Tuning a minibinder against a bacterial RNA binding protein

The target is an RNA binding protein from Paeniglutamicibacter gangotriensis, or possibly one domain of it. The site takes in a strand near the start of the chain, a nearby helix with the loop that follows it, and part of a strand near the end.

The target sequence is: MHHDGGMAKSESFHIQIRDESIRLGQLLKLASFAEDGFHAKQMIEDGMVTVNGEVDTRRGAQIRNGDIVRVNGESVIVETA

The 93-residue minibinder starts as: QEQAGSISEAIRVIKSSIEKVENAPNLSEIPNINLFIPADGDELGPIRIRMPRLRKKKKKKKGGGEEEEELRRMRRSLLNFLRRILRRLERQQ

The predicted pose of the binder on its target:
Amino acid sequence: MHHDGGMAKSESFHIQIRDESIRLGQLLKLASFAEDGFHAKQMIEDGMVTVNGEVDTRRGAQIRNGDIVRVNGESVIVETA
Amino acid sequence: QEQAGSISEAIRVIKSSIEKVENAPNLSEIPNINLFIPADGDELGPIRIRMPRLRKKKKKKKGGGEEEEELRRMRRSLLNFLRRILRRLERQQ
Repeated sequence: MHHDGGMAKSESFHIQIRDESIRLGQLLKLASFAEDGFHAKQMIEDGMVTVNGEVDTRRGAQIRNGDIVRVNGESVIVETA
Repeated sequence: QEQAGSISEAIRVIKSSIEKVENAPNLSEIPNINLFIPADGDELGPIRIRMPRLRKKKKKKKGGGEEEEELRRMRRSLLNFLRRILRRLERQQ
């Protein structure tokens, strides 16, 4: 799919975390998609966040190496050390 | 101050990174970005931002416009991200 780029991996940069996983809410704060934990919770519960193309409404969802998180048309790929 | 200039250092580094991304002539000139973001409680410490690999097996011939479009998209996405981080850091002061 060339024109709408719904799976535009080449547009995503990697953000490296220290641990093997990170909670989705923490990731949104780390990547500044959310300003604080409350904002992250709201975004997640409102269905604004996808993980590997699927909406995830669990703020405690474990995000691991290689996962792609997308919010508002912006995405990052999580990478472990 | 709260961390002996650590936030100020992070802001300075991210502003420099934004400038480099804005001025990169091609994708190979967009640097990997290493930030040290001071903790705001349970913050995770150092952040490394790495650019994706662009060399796909299908890219054996210069498409001209495709690489320029990719650069524009990547630049925009990365700048949006860096500017969000910058605004957050500035609010933490």

Nothing here is measured in a lab: the structures are computed, and so is the verdict on each change. Each step makes a few swaps in the best design so far, called the reference, and is compared with it. Swaps always name binder residues.

What happens with Arg48Gln + Glu70Val + Arg84Phe? Arg48, on the binder's second strand, pairs backbone to backbone with target Gln16. On the second helix, Glu70 hydrogen-bonds to target Ser10, while Arg84 bonds to the backbone of target Ser32 and forms a salt bridge with target Glu74. The variant ranks far lower, with no reliable placement on the target. Phenylalanine can make neither of Arg84's polar links, which may be part of the cost.

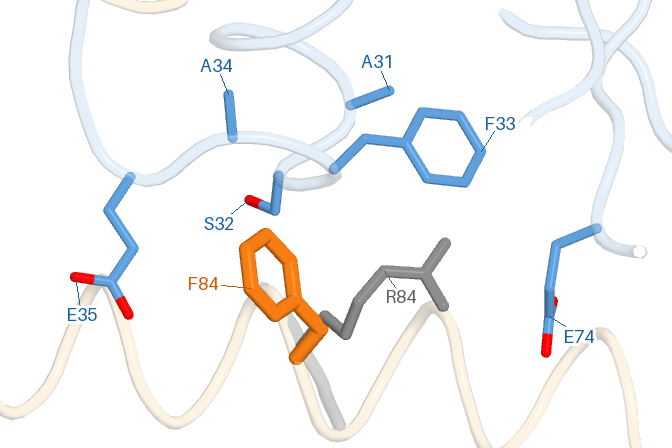
Arg84Phe near target Ser32, Phe33 and Glu74, with the variant laid onto the earlier design's pose, the old side chain gray, the new one orange and target residues blue. Throughout, dashed lines are the polar contacts of just the one model drawn; the text counts only contacts that most of the models share.

How does Ile49Leu + Leu54Lys + Arg84Lys fare? Ile49 rests on target Phe13, Leu54 grazes target Ser10 from a loop, and Arg84 holds the links just described. The combination is predicted to be deleterious, and its pose is uncertain. Lysine keeps the charge but has fewer hydrogen-bond donors than arginine, so charge alone may not suffice, though the other swaps could be responsible.

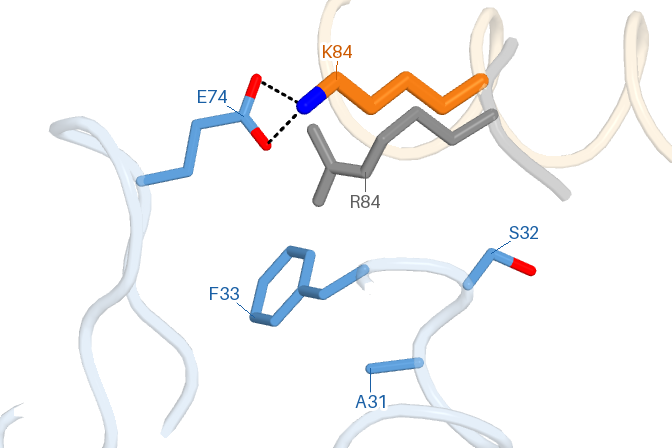
Arg84Lys beside target Ala31, Ser32, Phe33 and Glu74.

What does Asn34Thr + Gly45Pro + Ile47Arg do? Asn34 and Gly45, on the first and second strands, have no lasting contact with the target, while Ile47 sits against target Ile15 and Leu30. This is a poorer predicted binder, without a dependable docking. Arginine would bring a charge to a greasy patch, and proline, lacking a backbone NH, could disturb the strand.

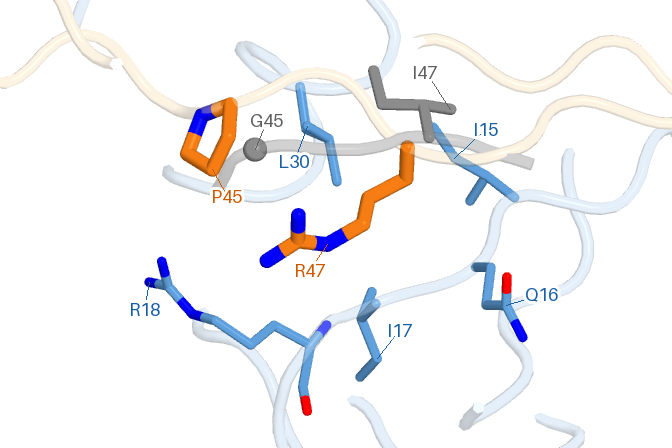
Ile47Arg and Gly45Pro near target Ile15, Gln16 and Leu30.

Where does Asp42Val + Arg48Asn + Arg50Gln land? Asp42 hydrogen-bonds to target Gln26 from a loop. Arg48 and Arg50 pair with the backbone of target Gln16 and Arg50's partner, target His14, respectively, and Arg50 also makes a salt bridge with target Glu79. The design ranks worse, and the model cannot place it firmly. Backbone pairing does not require arginine, but the salt bridge needs a positive charge, and valine cannot replace Asp42's hydrogen bond.

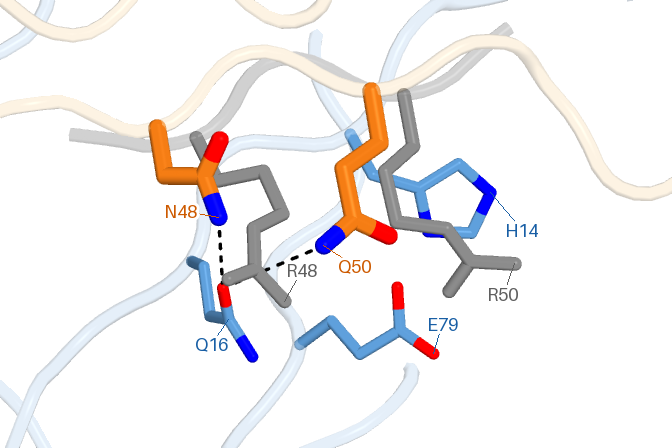
Arg50Gln and Arg48Asn opposite target His14, Gln16 and Glu79.

What about Leu44Pro + Arg48Tyr + Ser77Thr? Leu44 leans on target Leu30, Arg48 lies along target Gln16, and Ser77 brushes target Glu11 and Phe13 from the second helix. The result is expected to be a weaker binder, with no settled pose. A proline in the pairing strand is one plausible cause.

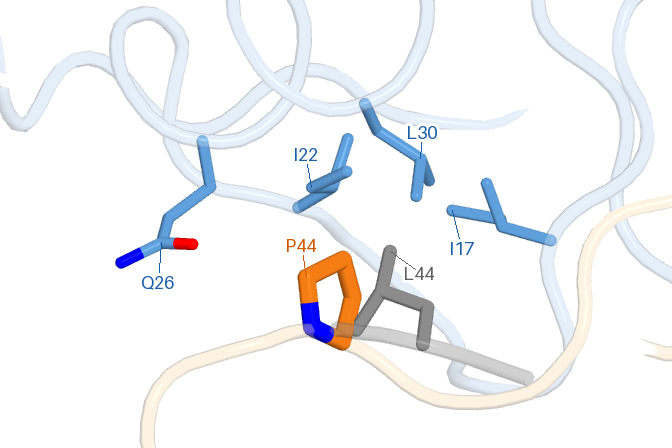
Leu44Pro near target Ile22, Gln26 and Leu30.

What comes of Gly45Gln + Met74Leu + Leu78Val? Gly45 stays clear of the target, while on the second helix Met74 meets target Glu11 and Leu78 meets target Phe13. The variant ranks higher and becomes the reference. Gln45 lightly touches target Leu30, Leu74 shifts to target Ser12, and Val78 stays on Phe13. Binder Ile37 takes over from Leu44 on target Leu30, and Ile49 gains target Ile15, although Arg50 packs less against target Glu79 and Glu70 now sits near the like-charged target Glu11. More compact helix side chains may let the binder settle differently, but no single swap can take the credit.

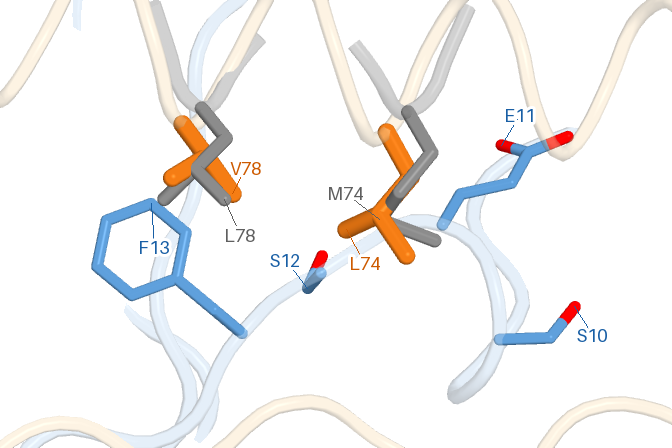
Met74Leu and Leu78Val facing target Glu11, Ser12 and Phe13.

How does Pro52Leu + Glu70Tyr + Arg88Gln compare? Pro52, just past the second strand, rests on target Ser12. Glu70 is against target Glu11, and Arg88, far along the second helix, hydrogen-bonds to target Ser32. This set is predicted to be strongly deleterious, leaving the docking unresolved. Losing proline's rigidity or arginine's reach could outweigh any relief from removing the charge at 70.

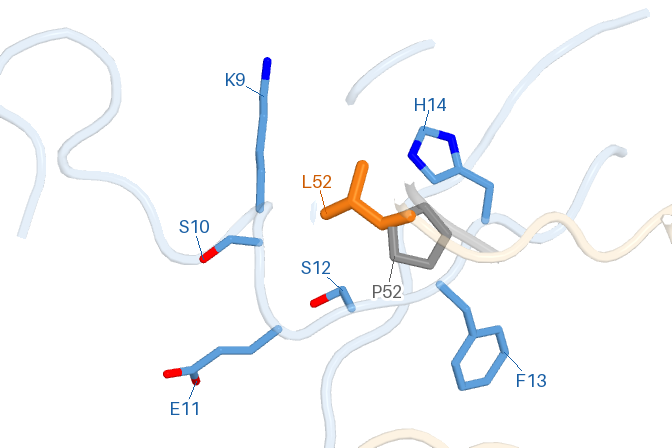
Pro52Leu beside target Ser10, Glu11, Ser12 and Phe13.

What is the effect of Ile37Met + Leu74Phe + Ile85Leu? Ile37 reaches target Leu30 from the first strand, Leu74 lies on target Ser12, and Ile85 skims target Ser32. The design ranks much worse. Phe74 spreads across target Glu11, Ser12 and Phe13, but Met37 only grazes Leu30, Leu85 still skims Ser32, and Ile49 loses target Ile15. The bulky ring may gain its contacts at the expense of the strand's fit.

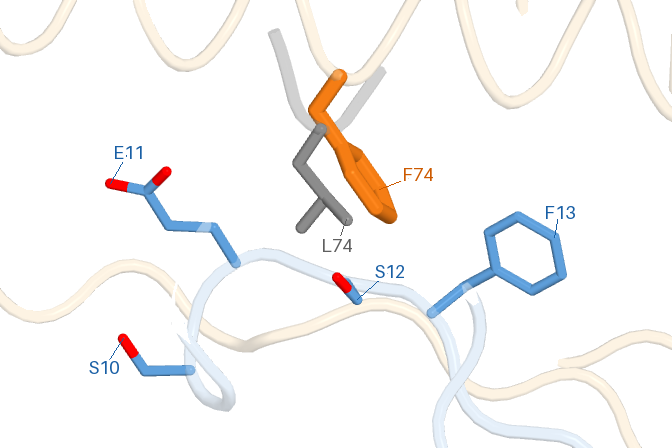
Leu74Phe against target Glu11, Ser12 and Phe13.

What follows from Arg50Phe + Pro52Thr? Arg50 pairs with and lies against target His14 while bridging to target Glu79, and Pro52 touches target Ser12. The pair gives a far poorer predicted binder that has no trustworthy pose. The salt bridge becomes impossible and the loop probably loosens, and either could matter.

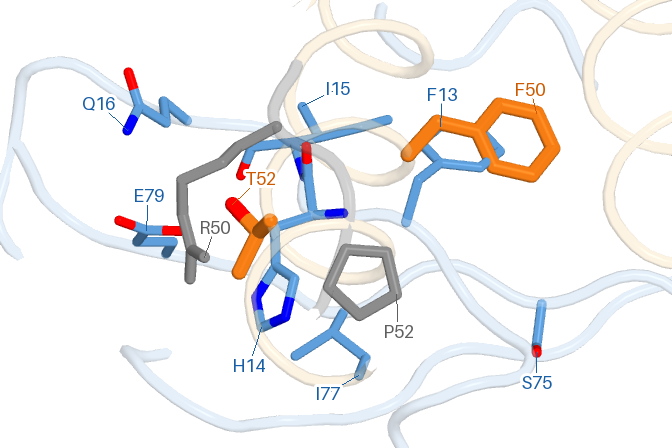
Arg50Phe and Pro52Thr near target Phe13, His14 and Glu79, with the variant laid onto the earlier design's pose.

How about Leu54Val + Arg84Tyr? Leu54 has no regular target contact in this reference. Arg84 bonds to the backbone of target Ala31 and Ser32, lies on target Phe33 and bridges to target Glu74. The variant ranks far lower, and its position on the target is unclear. Suspicion falls on Arg84Tyr, since a rigid, uncharged ring is unlikely to reproduce that network.

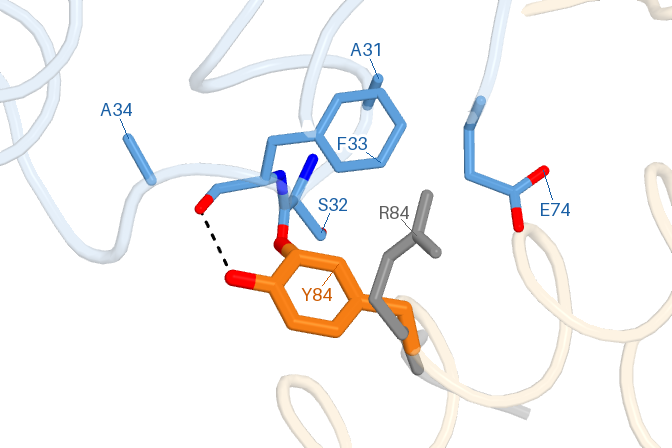
Arg84Tyr beside target Ala31, Ser32, Phe33 and Glu74.

What does Glu70Ala + Ile85Val bring? Glu70 still presses against the negative target Glu11, and Ile85 only just reaches target Ser32. The pair is predicted to be beneficial and is carried forward. Ala70 lightly touches target Ser10 and Glu11, and Val85 stays at the edge of Ser32. Binder Leu54 now rests on target Ser10, and Leu74 gains target Phe13. Relief of charge repulsion is a likely contributor. Valine and tyrosine also removed that charge in designs that ranked lower, so either small size matters or their companion swaps hid the benefit.

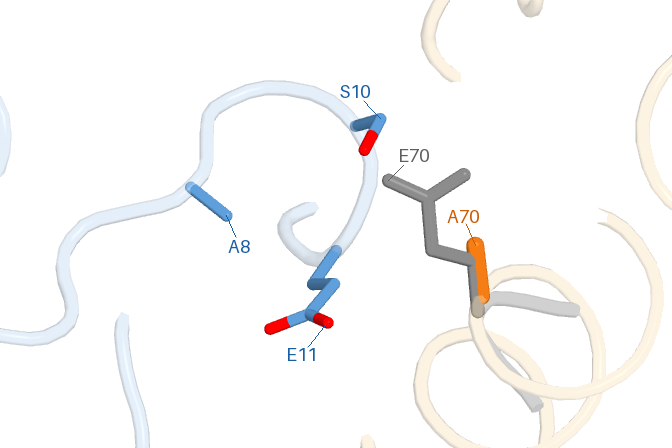
Glu70Ala near target Ala8, Ser10 and Glu11.

Where does Asp40Ala + Ile49Met + Leu54Asp leave the design? Asp40, on the first strand, has no consistent partner, Ile49 spans target Phe13 and Ile15, and Leu54 touches target Ser10. It is expected to be a weaker binder. Met49 keeps only Phe13, and neither Ala40 nor Asp54 holds onto the target. Binder Gln45, Met51 and Pro52 pick up contacts, but Ile37 loses target Leu30 and Leu74 loses Phe13. Isoleucine's branched shape may suit position 49 better than methionine or the earlier leucine.

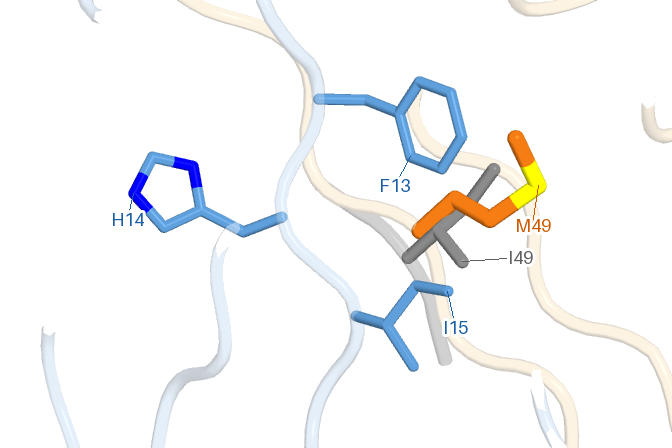
Ile49Met opposite target Phe13, His14 and Ile15.

What happens with Gln1Tyr + Arg84Leu + Arg91Lys? Gln1 is off the interface, Arg84 bonds to the backbone of target Ala31 and Ser32 and covers target Phe33, and Arg91 forms a salt bridge with target Glu35 near the helix's end. This one ranks lower. Tyr1 makes no lasting contact and Lys91 keeps the bridge. Leu84 retains only a touch on target Ser32, which binder Phe81 now also meets. The lost backbone hydrogen bonds are the likeliest explanation.

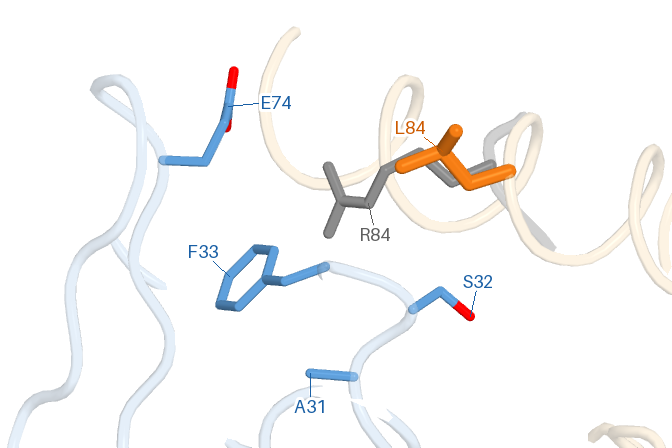
Arg84Leu near target Ala31, Ser32 and Phe33.

How does Ile30Val + Ile37Val + Ile47Val turn out? Binder Ile30 is in a loop with no steady part in the interface, Ile37 meets target Leu30, and Ile47 meets target Ile15 and Leu30. The variant is a better predicted binder and becomes the reference. Val30 remains uninvolved, Val37 only brushes target Lys29, Leu30 and Ser32, and Val47 keeps both partners. Binder Arg50 gains another hydrogen bond to target His14. Valine keeps the branching that strands favor with less bulk, which may ease the pairing, though the contacts explain the gain only partly.

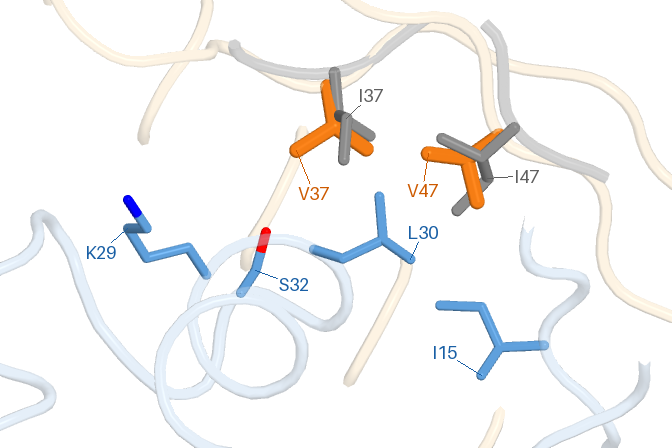
Ile47Val and Ile37Val facing target Ile15, Lys29, Leu30 and Ser32.

What does Arg12Ala + Ala39Met change? Neither Arg12, on the first helix, nor Ala39, on the first strand, regularly touches the target. The pair is predicted to be neutral, so the reference stays. Ala12 remains off the interface, while Met39 reaches target Lys29 and Leu30. Extra contact there apparently need not improve the design.

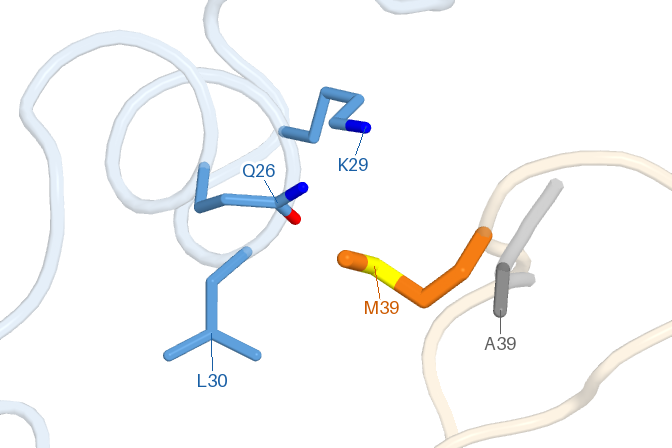
Ala39Met near target Gln26, Lys29 and Leu30.

What comes of Gln45Leu + Arg48Tyr + Arg88Ala? Gln45 now lies on target Leu30, and Arg48 pairs with target Gln16. Arg88 hydrogen-bonds to target Ser32 and the backbone of target Glu35, and also bridges to the Glu35 side chain. The design is expected to be a much weaker binder. Leu45 and Tyr48 preserve their predecessors' contacts and Phe81 gains target Ile15, but Ala88 only grazes Ser32. That points to the loss of Arg88, although Arg48Tyr also appeared in an earlier lower-ranked design.

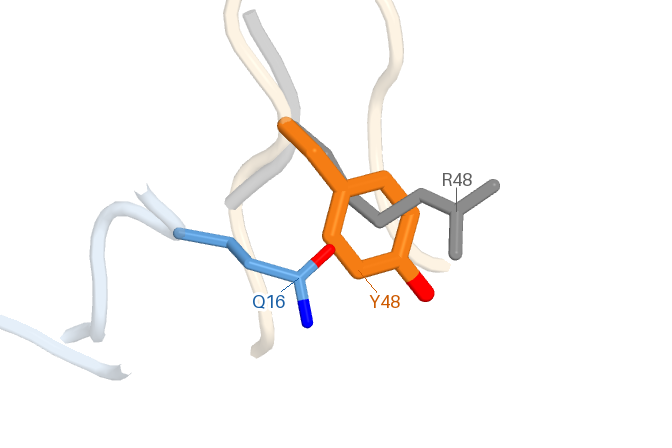
Arg48Tyr alongside target Gln16.

The best design overall carries Ile30Val + Ile37Val + Gly45Gln + Ile47Val + Glu70Ala + Met74Leu + Leu78Val + Ile85Val. It ranks far higher than the start, and its interface is predicted with confidence.

Its sequence is: QEQAGSISEAIRVIKSSIEKVENAPNLSEVPNINLFVPADGDELQPVRIRMPRLRKKKKKKKGGGEEEEALRRLRRSVLNFLRRVLRRLERQQ

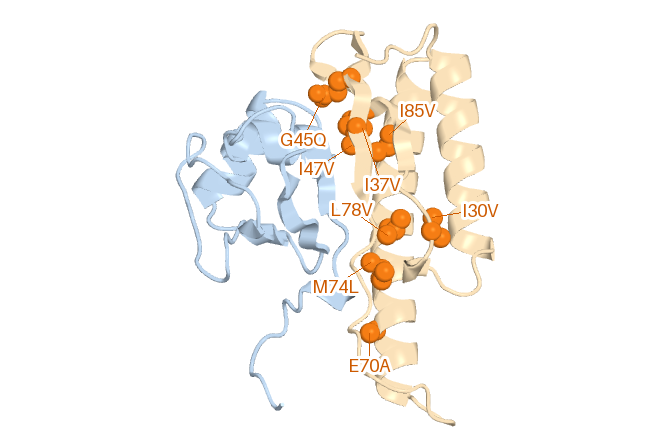
The whole final complex, with the target pale blue, the binder pale orange and side chains that differ from the start as orange spheres.

So what does this target want? The predictions favor a binder strand that pairs with target His14 and Gln16 through positions 50 and 48, with arginine at 50 reaching target Glu79 and proline at 52 resting on target Ser10 and Ser12. For the hydrophobic patch of target Phe13, Ile15, Leu30 and Ala31, they favor compact, branched side chains at binder Val47, Ile49, Leu74 and Val78, alongside the ring of Phe81.

Around that patch, the predictions favor polar partners. Binder Arg84 and Arg88 hydrogen-bond to the target's stretch from Ala31 to Glu35, and Arg88 and Arg91 meet the charge of Glu35. Binder Asn80 bonds to target Glu74, and Asp40 bridges to target Lys29. Facing target Glu11, a small, uncharged residue at 70 appears to suit.

The predictions argue against replacing the arginines at 48, 50, 84 and 88, putting proline in the pairing strand or a charge at 47, and crowding 74 with an aromatic ring. Because every step combines swaps, these are patterns across designs, and no single residue's effect is isolated.